Q: The target is a bacterial DUF5615 domain-containing protein: MAAAIRLYLDENLTPAIAEQLRLRGIDAVSVRDLDALGESDASHLKRAVEMERVLVTADTDLLVMASEGAEHWGIIYGKPNKHSIGDWVTKCELICSVYDADEMKNHVEYLEHGKKQS

The starting nanobody is: EVQLVESGGGLVQAGGSLRLSCAASGFTFSNYIDYWYRQAPGKQRVVVASIYINGGTSYSNSVKGRFTISRDNAKNTVYLQMNSLKPEDTAVYYCARSEYTSTNYRIHWGQGTQVTVSS

A model of the two together, with the target as the first chain:
């Protein structure tokens, strides 16, 4: 059976996003819920891997780390200051509905991937 | 100006093969990830395969063992070799390149190429 995605939201995302995702049945935690504020991007990626969670972030440094060979259990990236709380919640929920946990390993998915301009 | 130009789509019978190409031009960032996505009628656009700048690849479960993504750096072209095609593979296939620096991020999409697999 395919395992459902579990999310890890970085410190720059309001905990309200994780709370709303949990209300929708998605296993989501935020850095603020874990009292892990002030840690480096590398530390957050490592923790997400140890917890077997997809890291949700607005920081392009995580994308650079992934391209340089850092292994991860998945990254969901969205541009900072472009998305409402509702956008983050709705689009993360969509990603969790179309992929399973194994499909997210070492994969970077984008909040805006479904918005193409024709 | 940046461009991604797809080719190689068409109609093929189940069990057959197709090779999609995506010629990239005008890109200037040194960090990027190349993708093939597909969108079936009435469904969300989803990733099929990705290839990282270091050559690492990833595949969706539905295509593992049947599809192969590759890149020819000299031609700046990304390929998708599709073998053992099934009617369920019918979709518009899009190549995409996400490019980035430590401070900037852009994603670009090709126009899409139709792949139709008849039973």
């Amino acid at each position: 059976m395919a395992a459902a995605i579990r999310l890890y939201l970085d410190e720059n995302l309001t905990p309200a996003i994780a709370e709303q995702l949990r209300l929708r049945g998605i296993d989501a935690v935020s850095v603020r819920d874990l009292d892990a504020l002030g840690e480096s991007d590398a530390s957050h990626l490592k923790r997400a891997v140890e917890m077997e969670r997809v890291l949700v972030t607005a920081d392009t440094d995580l994308l650079v780390m992934a391209s340089e060979g850092a292994e991860h259990w998945g990254i969901i990236y969205g541009k900072p200051n472009k998305h409402s709380i509702g956008d983050w919640v709705t689009k993360c929920e969509l990603i969790c509905s179309v992929y399973d946990a194994d499909e997210m390993k070492n994969h970077v998915e984008y909040l805006e991937h479904g918005k193409k301009q024709s | 100006e940046v461009q991604l130009v797809e080719s190689g789509g068409g109609l093929v019978q189940a069990g057959g093969s197709l090779r999609l190409s995506c010629a990239a031009s005008g890109f200037t960032f040194s960090n990027y990830i190349d993708y093939w996505y597909r969108q079936a009628p009435g469904k969300q656009r989803v990733v099929v395969a990705s290839i990282y700048i270091n050559g690492g690849t990833s595949y969706s479960n539905s295509v593992k063992g049947r599809f192969t993504i590759s890149r020819d750096n000299a031609k700046n072209t990304v390929y998708l070799q599709m073998n053992s095609l099934k009617p369920e593979d019918t979709a518009v296939y899009y190549c995409a390149r996400s490019e980035y620096t430590s401070t900037n991020y852009r994603i670009h999409w090709g126009q899409g190429t139709q792949v139709t697999v008849s039973s």

A: All structures and outcomes here are computed predictions, not laboratory measurements.

Q: What happens on mutating the binder's isoleucine 33 to leucine in CDR1 and tyrosine 100 to leucine in CDR3?

A: Predicted affinity is lower, so the starting design remains the parent. Ile33 originally rests against target Val108, while Tyr100 meets target Leu63, Val64 and Ser67, hydrogen-bonding to the serine. The mutant cannot be placed reliably, and neither mutation can be blamed alone.

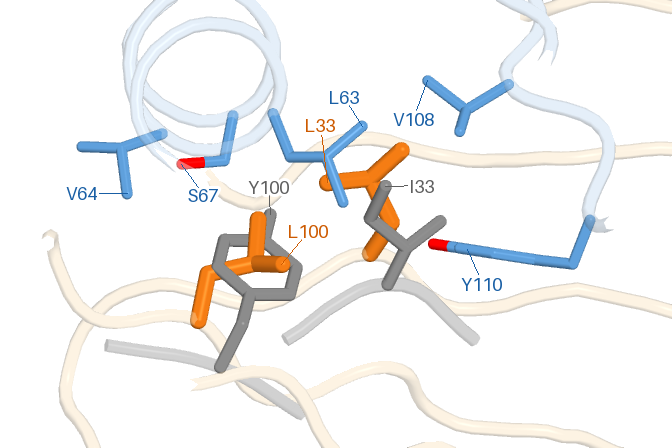
Isoleucine 33 and tyrosine 100 to leucine, with old side chains gray, new ones orange, and target Leu63, Val64, Ser67 and Val108 blue. Only one of the repeated predictions is pictured each time, with dashes for its possible hydrogen bonds; the text counts only contacts that most of the models share.

Q: How about tyrosine 35 to arginine, in CDR1?

A: It comes out far behind in the prediction. Tyr35 hydrogen-bonds to the target's Val108 backbone and to Tyr110, which it also leans against. A flexible, charged arginine may suit that spot poorly, though its position is uncertain.

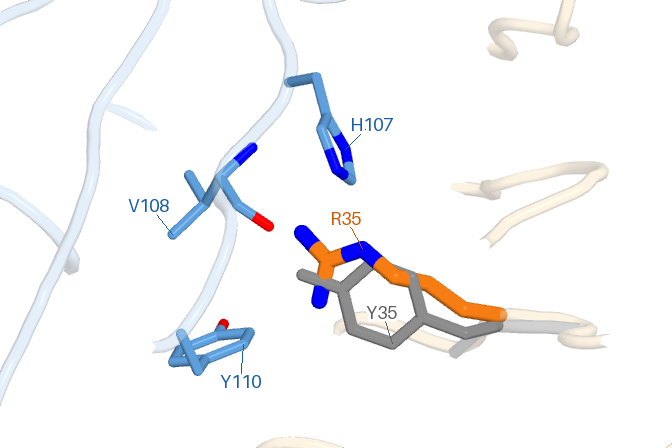
Tyrosine 35 to arginine, overlaid on the parent's pose beside target Val108 and Tyr110.

Q: And tyrosine 105 to arginine, in CDR3?

A: This mutant is expected to be a weaker binder. Tyr105 lies against target Leu63, Tyr77, Lys79 and Tyr110. No dependable arrangement emerges for arginine, but a positive charge plausibly fits badly among hydrophobic groups and a lysine.

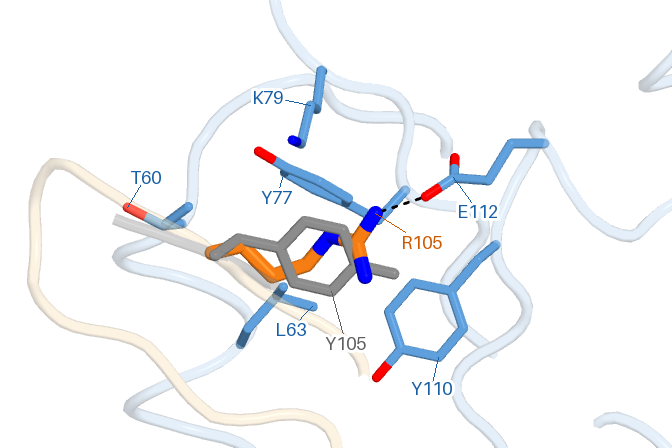
Tyrosine 105 to arginine, with target Leu63, Tyr77, Lys79 and Tyr110.

Q: What does threonine 103 to glycine do in the same loop?

A: It is predicted to stabilize the complex, and this mutant becomes the parent. Thr103 only grazes target Thr60, whereas Gly103 hydrogen-bonds to it through the backbone. Glycine's flexibility may let the loop settle more comfortably. The gain comes despite losing backbone bonds from Ser102 to target Thr60 and Asn61 to target Glu103, plus Tyr37's contact with target His113.

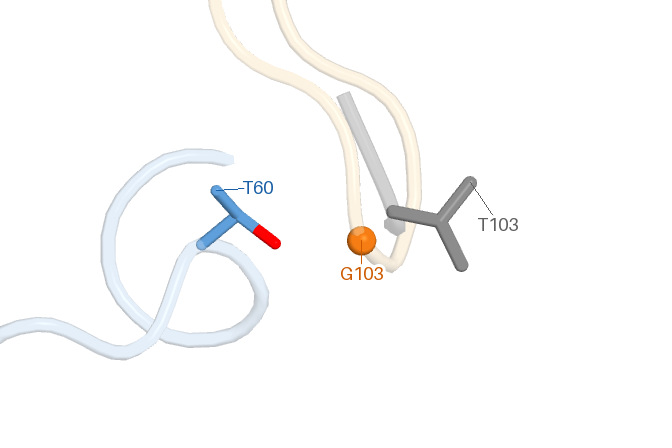
Threonine 103 to glycine, beside target Thr60.

Q: On that parent, what about tyrosine 100 to leucine alone?

A: The mutant underperforms in silico. Here Tyr100 touches target Leu63 and Ser67 and hydrogen-bonds to target Tyr110. Leucine contacts the target's Leu63 and Val64 and cannot form that bond. Binder Tyr52 gains contact with target Ala66, apparently without compensating.

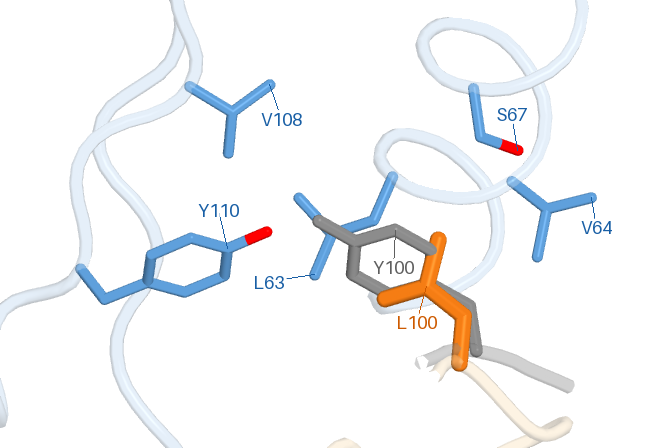
Tyrosine 100 to leucine, with target Leu63, Val64, Ser67 and Tyr110.

Q: How does tyrosine 32 to histidine fare, in CDR1?

A: Predicted affinity drops. Either ring merely brushes target Ser67, so the cause may be indirect: neighboring Asn31 loses its hydrogen bond to target Glu68, although Tyr52 picks up target Ala66.

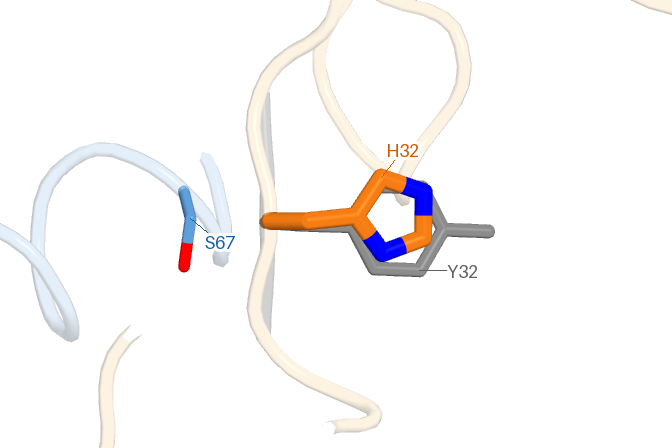
Tyrosine 32 to histidine, near target Ser67.

Q: And tyrosine 32 to leucine?

A: That also falls behind the parent in the prediction. Leucine sits more closely against target Ser67, and Tyr52 and Tyr105 gain target Ala66 and Thr60, respectively. However, Ile33 loses target Ser67, Tyr100 loses target Leu63, and Asn31 again loses its bond to target Glu68. Tyr32 may therefore help position its neighbors.

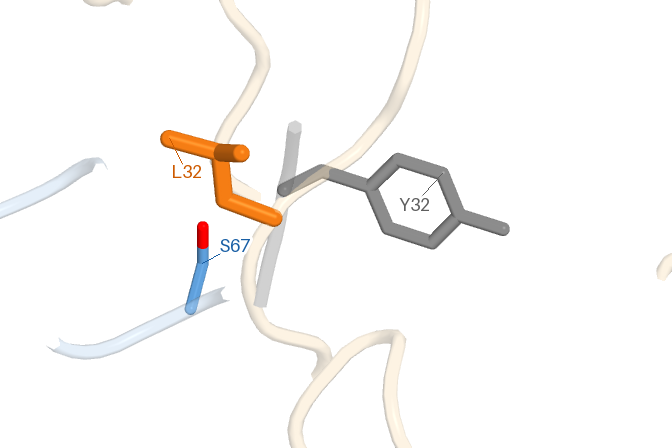
Tyrosine 32 to leucine, near target Ser67.

Q: What about asparagine 31 to glutamine in CDR1, with asparagine 104 to proline in CDR3?

A: The pair is predicted to destabilize the complex greatly. Asn31 hydrogen-bonds to target Ser67 and Glu68, while Asn104 hardly reaches target Thr60. Glutamine's extra length or proline's rigid backbone could be responsible, but the mutant has no trustworthy placement and the effects cannot be separated.

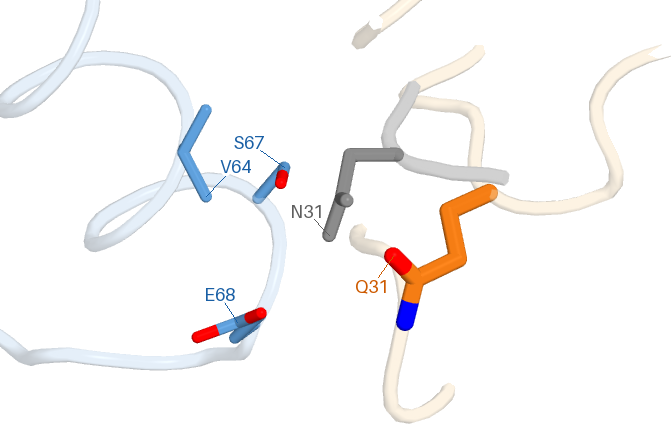
Asparagine 31 to glutamine, overlaid on the parent's pose with target Val64, Ser67 and Glu68.

Q: What comes of isoleucine 107 to leucine, in CDR3?

A: Predicted affinity is essentially unchanged, and the parent stays. Leucine keeps the contact with target Tyr110 and adds target His113. Tyr52 also reaches target Ala66, and Asn61 regains its backbone bond to target Glu103, so added contacts need not mean a better design.

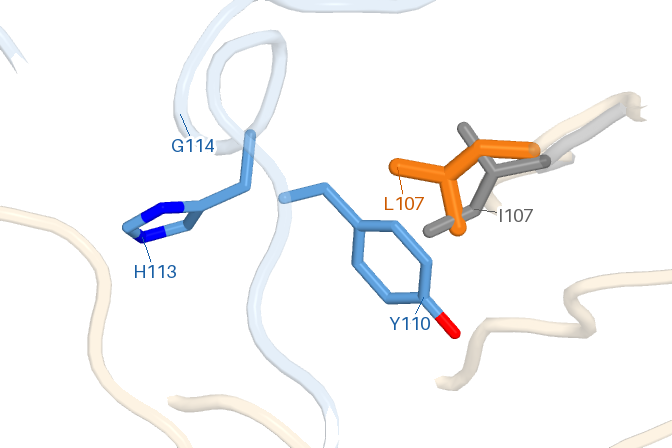
Isoleucine 107 to leucine, with target Tyr110 and His113.

Q: And serine 98 to isoleucine with isoleucine 107 to methionine, both in CDR3?

A: A much weaker binder is expected. Both original residues touch target Tyr110, and Ser98 also hydrogen-bonds to it. Replacing that small polar residue with a bulky one may crowd the site, but the mutant's geometry is unresolved and methionine could contribute.

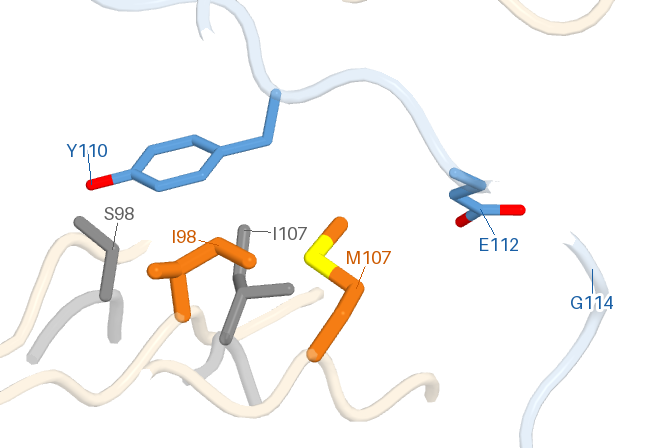
Serine 98 to isoleucine and isoleucine 107 to methionine, with target Tyr110, Glu112 and Gly114.

Q: How does tyrosine 100 to methionine compare?

A: It comes out far ahead in the prediction and becomes the parent. Met100 gives up tyrosine's contacts with target Ser67 and Tyr110 and lies against Leu63 and Val64 on a target helix. Elsewhere, Ile33 gains target Ala66, Ile53 meets target Glu68, and Asn54 hydrogen-bonds to that glutamate's backbone. Leucine at 100 touches the same hydrophobic pair, so those contacts alone don't explain the gain. Perhaps an unbranched, flexible chain lets the other loops seat better.

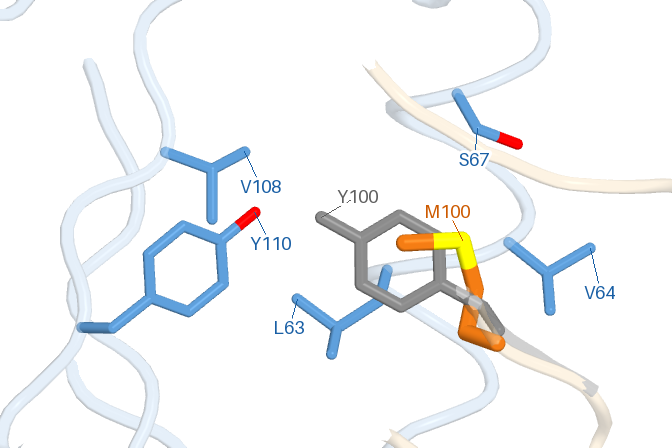
Tyrosine 100 to methionine, with target Leu63, Val64, Ser67 and Tyr110.

Q: What about threonine 101 to alanine plus tyrosine 105 to valine, in CDR3?

A: The mutant is about level in silico and is not kept. Ala101 loses threonine's backbone bond to target Thr60 and only skims the surface. Val105 retains the target's Leu63 and Tyr77, trading Lys79 and Tyr110 for Thr60, while binder Ile33 loses target Ala66. A smaller hydrophobic residue seems tolerable at 105, at least in this pairing.

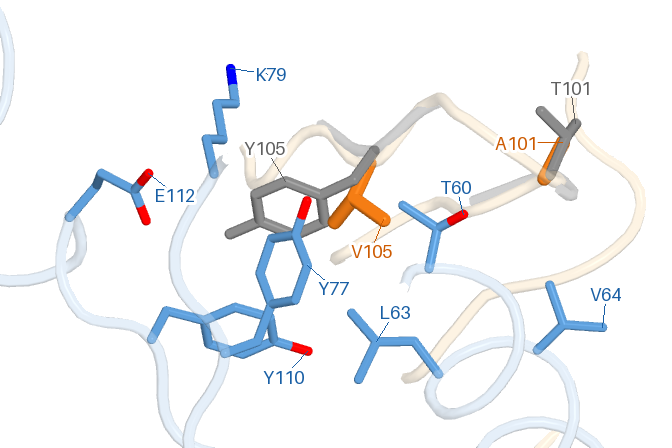
Threonine 101 to alanine and tyrosine 105 to valine, with target Thr60, Leu63, Tyr77 and Lys79.

Q: And serine 98 to leucine?

A: Predicted affinity is much lower. Serine's hydrogen bond and close contact with target Tyr110 give way to a glancing touch on target Val108. Binder Tyr35 also loses its hold on that tyrosine, and new contacts from Tyr52 and Asn61 do not rescue the design. Bulk at 98 probably disrupts this region.

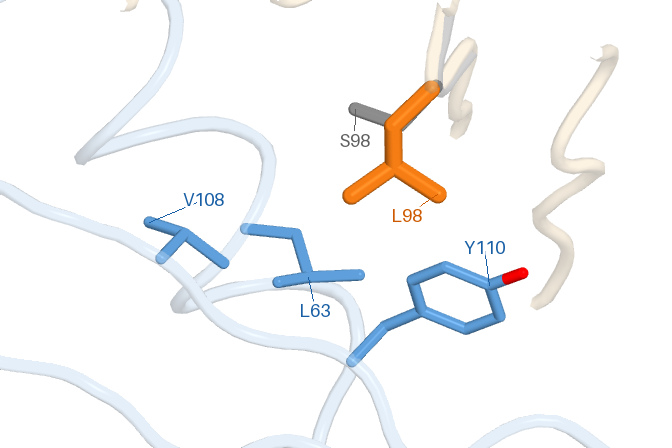
Serine 98 to leucine, with target Leu63, Val108 and Tyr110.

Q: What does tyrosine 35 to serine do?

A: It roughly ties in the prediction, leaving the parent in place. Tyr35 engages target His107, Val108 and Tyr110, whereas serine makes no lasting contact. Ile33 also loses target Val108, and Tyr37 its bond to target Glu109. The contacts don't explain why this costs so little.

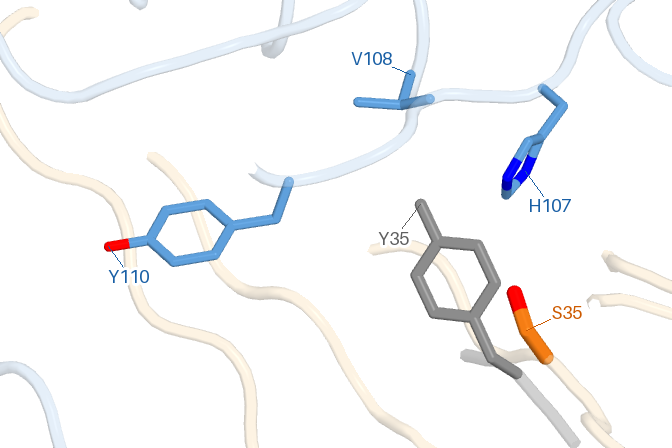
Tyrosine 35 to serine, with target His107, Val108 and Tyr110.

Q: In CDR2, how about tyrosine 52 to asparagine with serine 58 to tryptophan?

A: This mutant outperforms the parent in silico and replaces it. Position 52 exchanges a hydrogen bond to the target's Asn106 backbone for contact with target Ser67. Ser58 scarcely reaches target Asn106, but Trp58 lies against target Tyr99 and His107 and hydrogen-bonds to the target's Glu103 backbone. Binder Asn61 engages that glutamate too, while Ile33 and Tyr35 let go of target Val108, and Tyr35 of target His107. The broad indole ring plausibly covers unused surface, though the credit belongs to the pair.

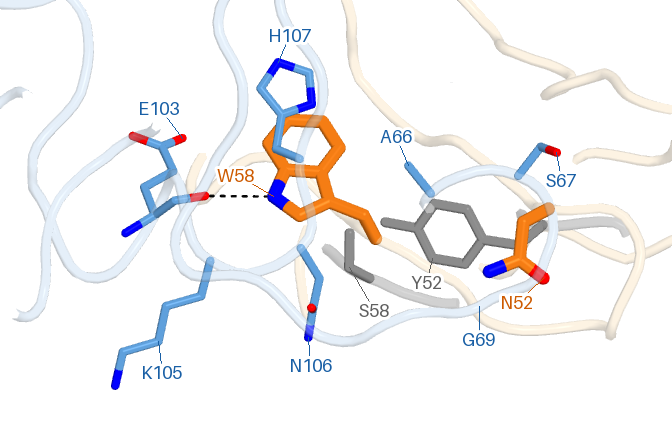
Tyrosine 52 to asparagine and serine 58 to tryptophan, with target Ser67, Glu103, Asn106 and His107.

Q: What happens with tyrosine 35 to leucine?

A: It is expected to be a far weaker binder. The parent's Tyr35 still touches and hydrogen-bonds to target Tyr110, and the mutant finds no convincing binding arrangement. Because serine is tolerated in the previous parent, losing the bond is an incomplete explanation. Leucine's branched, nonpolar shape or the changed CDR2 may matter.

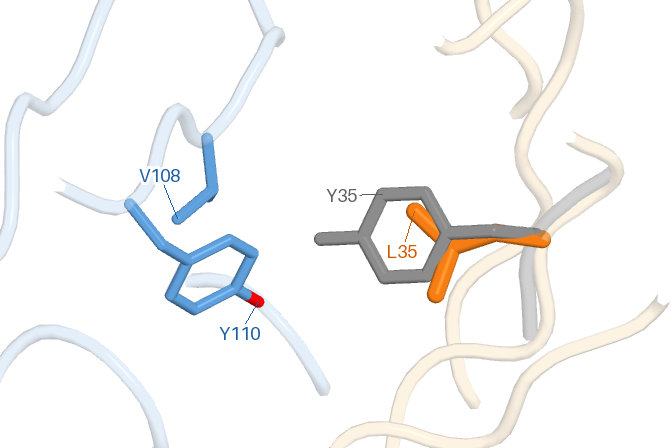
Tyrosine 35 to leucine, overlaid on the parent's pose beside target Val108 and Tyr110.

Q: And asparagine 31 to histidine with methionine 100 to leucine?

A: Together they lower predicted affinity. His31 keeps a hydrogen bond to target Glu68 and touches target Val64, but loses the bond to target Ser67. Leu100 meets target Leu63 and Val64 as methionine does, yet Ile33 loses target Ala66 and Tyr105 loses target Leu63. Either mutation could be responsible.

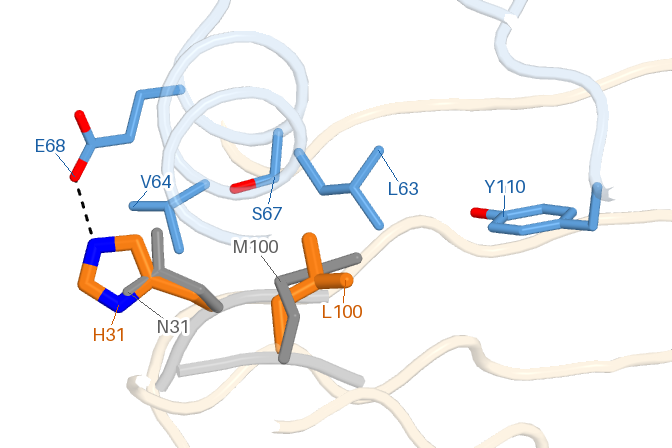
Asparagine 31 to histidine and methionine 100 to leucine, with target Leu63, Val64, Ser67 and Glu68.

Q: Which design is best overall?

A: The one combining threonine 103 to glycine, tyrosine 100 to methionine, tyrosine 52 to asparagine and serine 58 to tryptophan. It comes out far ahead of the start in the prediction, with a confidently modelled interface.

Its sequence is: EVQLVESGGGLVQAGGSLRLSCAASGFTFSNYIDYWYRQAPGKQRVVVASININGGTWYSNSVKGRFTISRDNAKNTVYLQMNSLKPEDTAVYYCARSEMTSGNYRIHWGQGTQVTVSS

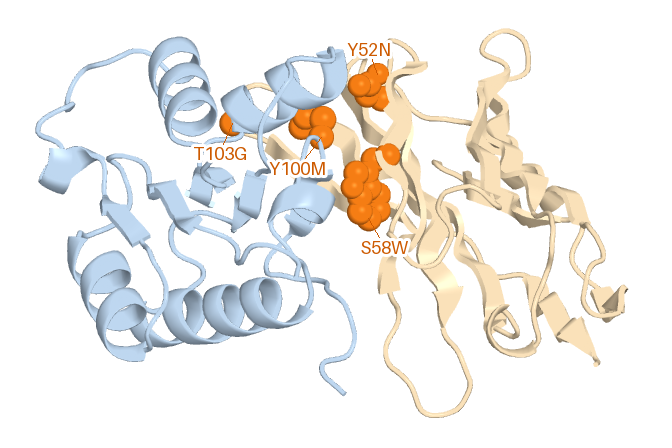
The final complex, with the target pale blue, the binder pale orange and side chains differing from the start as orange spheres.

Q: What does this target want from a binder?

A: The predictions favor hydrophobic cover around target Leu63, Val64 and Tyr77, supplied by flexible Met100 and by Tyr105, where valine may also serve. Polar contacts border this patch: Gly103's backbone bonds to target Thr60, Asn31 to target Ser67 and Glu68, and Asn54 to that glutamate's backbone. Target Tyr110 is best met by small, polar Ser98 alongside Tyr35. Trp58, paired with Asn52, adds aromatic cover over target Tyr99 and His107.

The predictions disfavor bulk at binder position 98, arginine at 35 or 105, and leucine at 35 or 100. They also favor keeping Tyr32 over histidine or leucine, even though it makes little direct contact.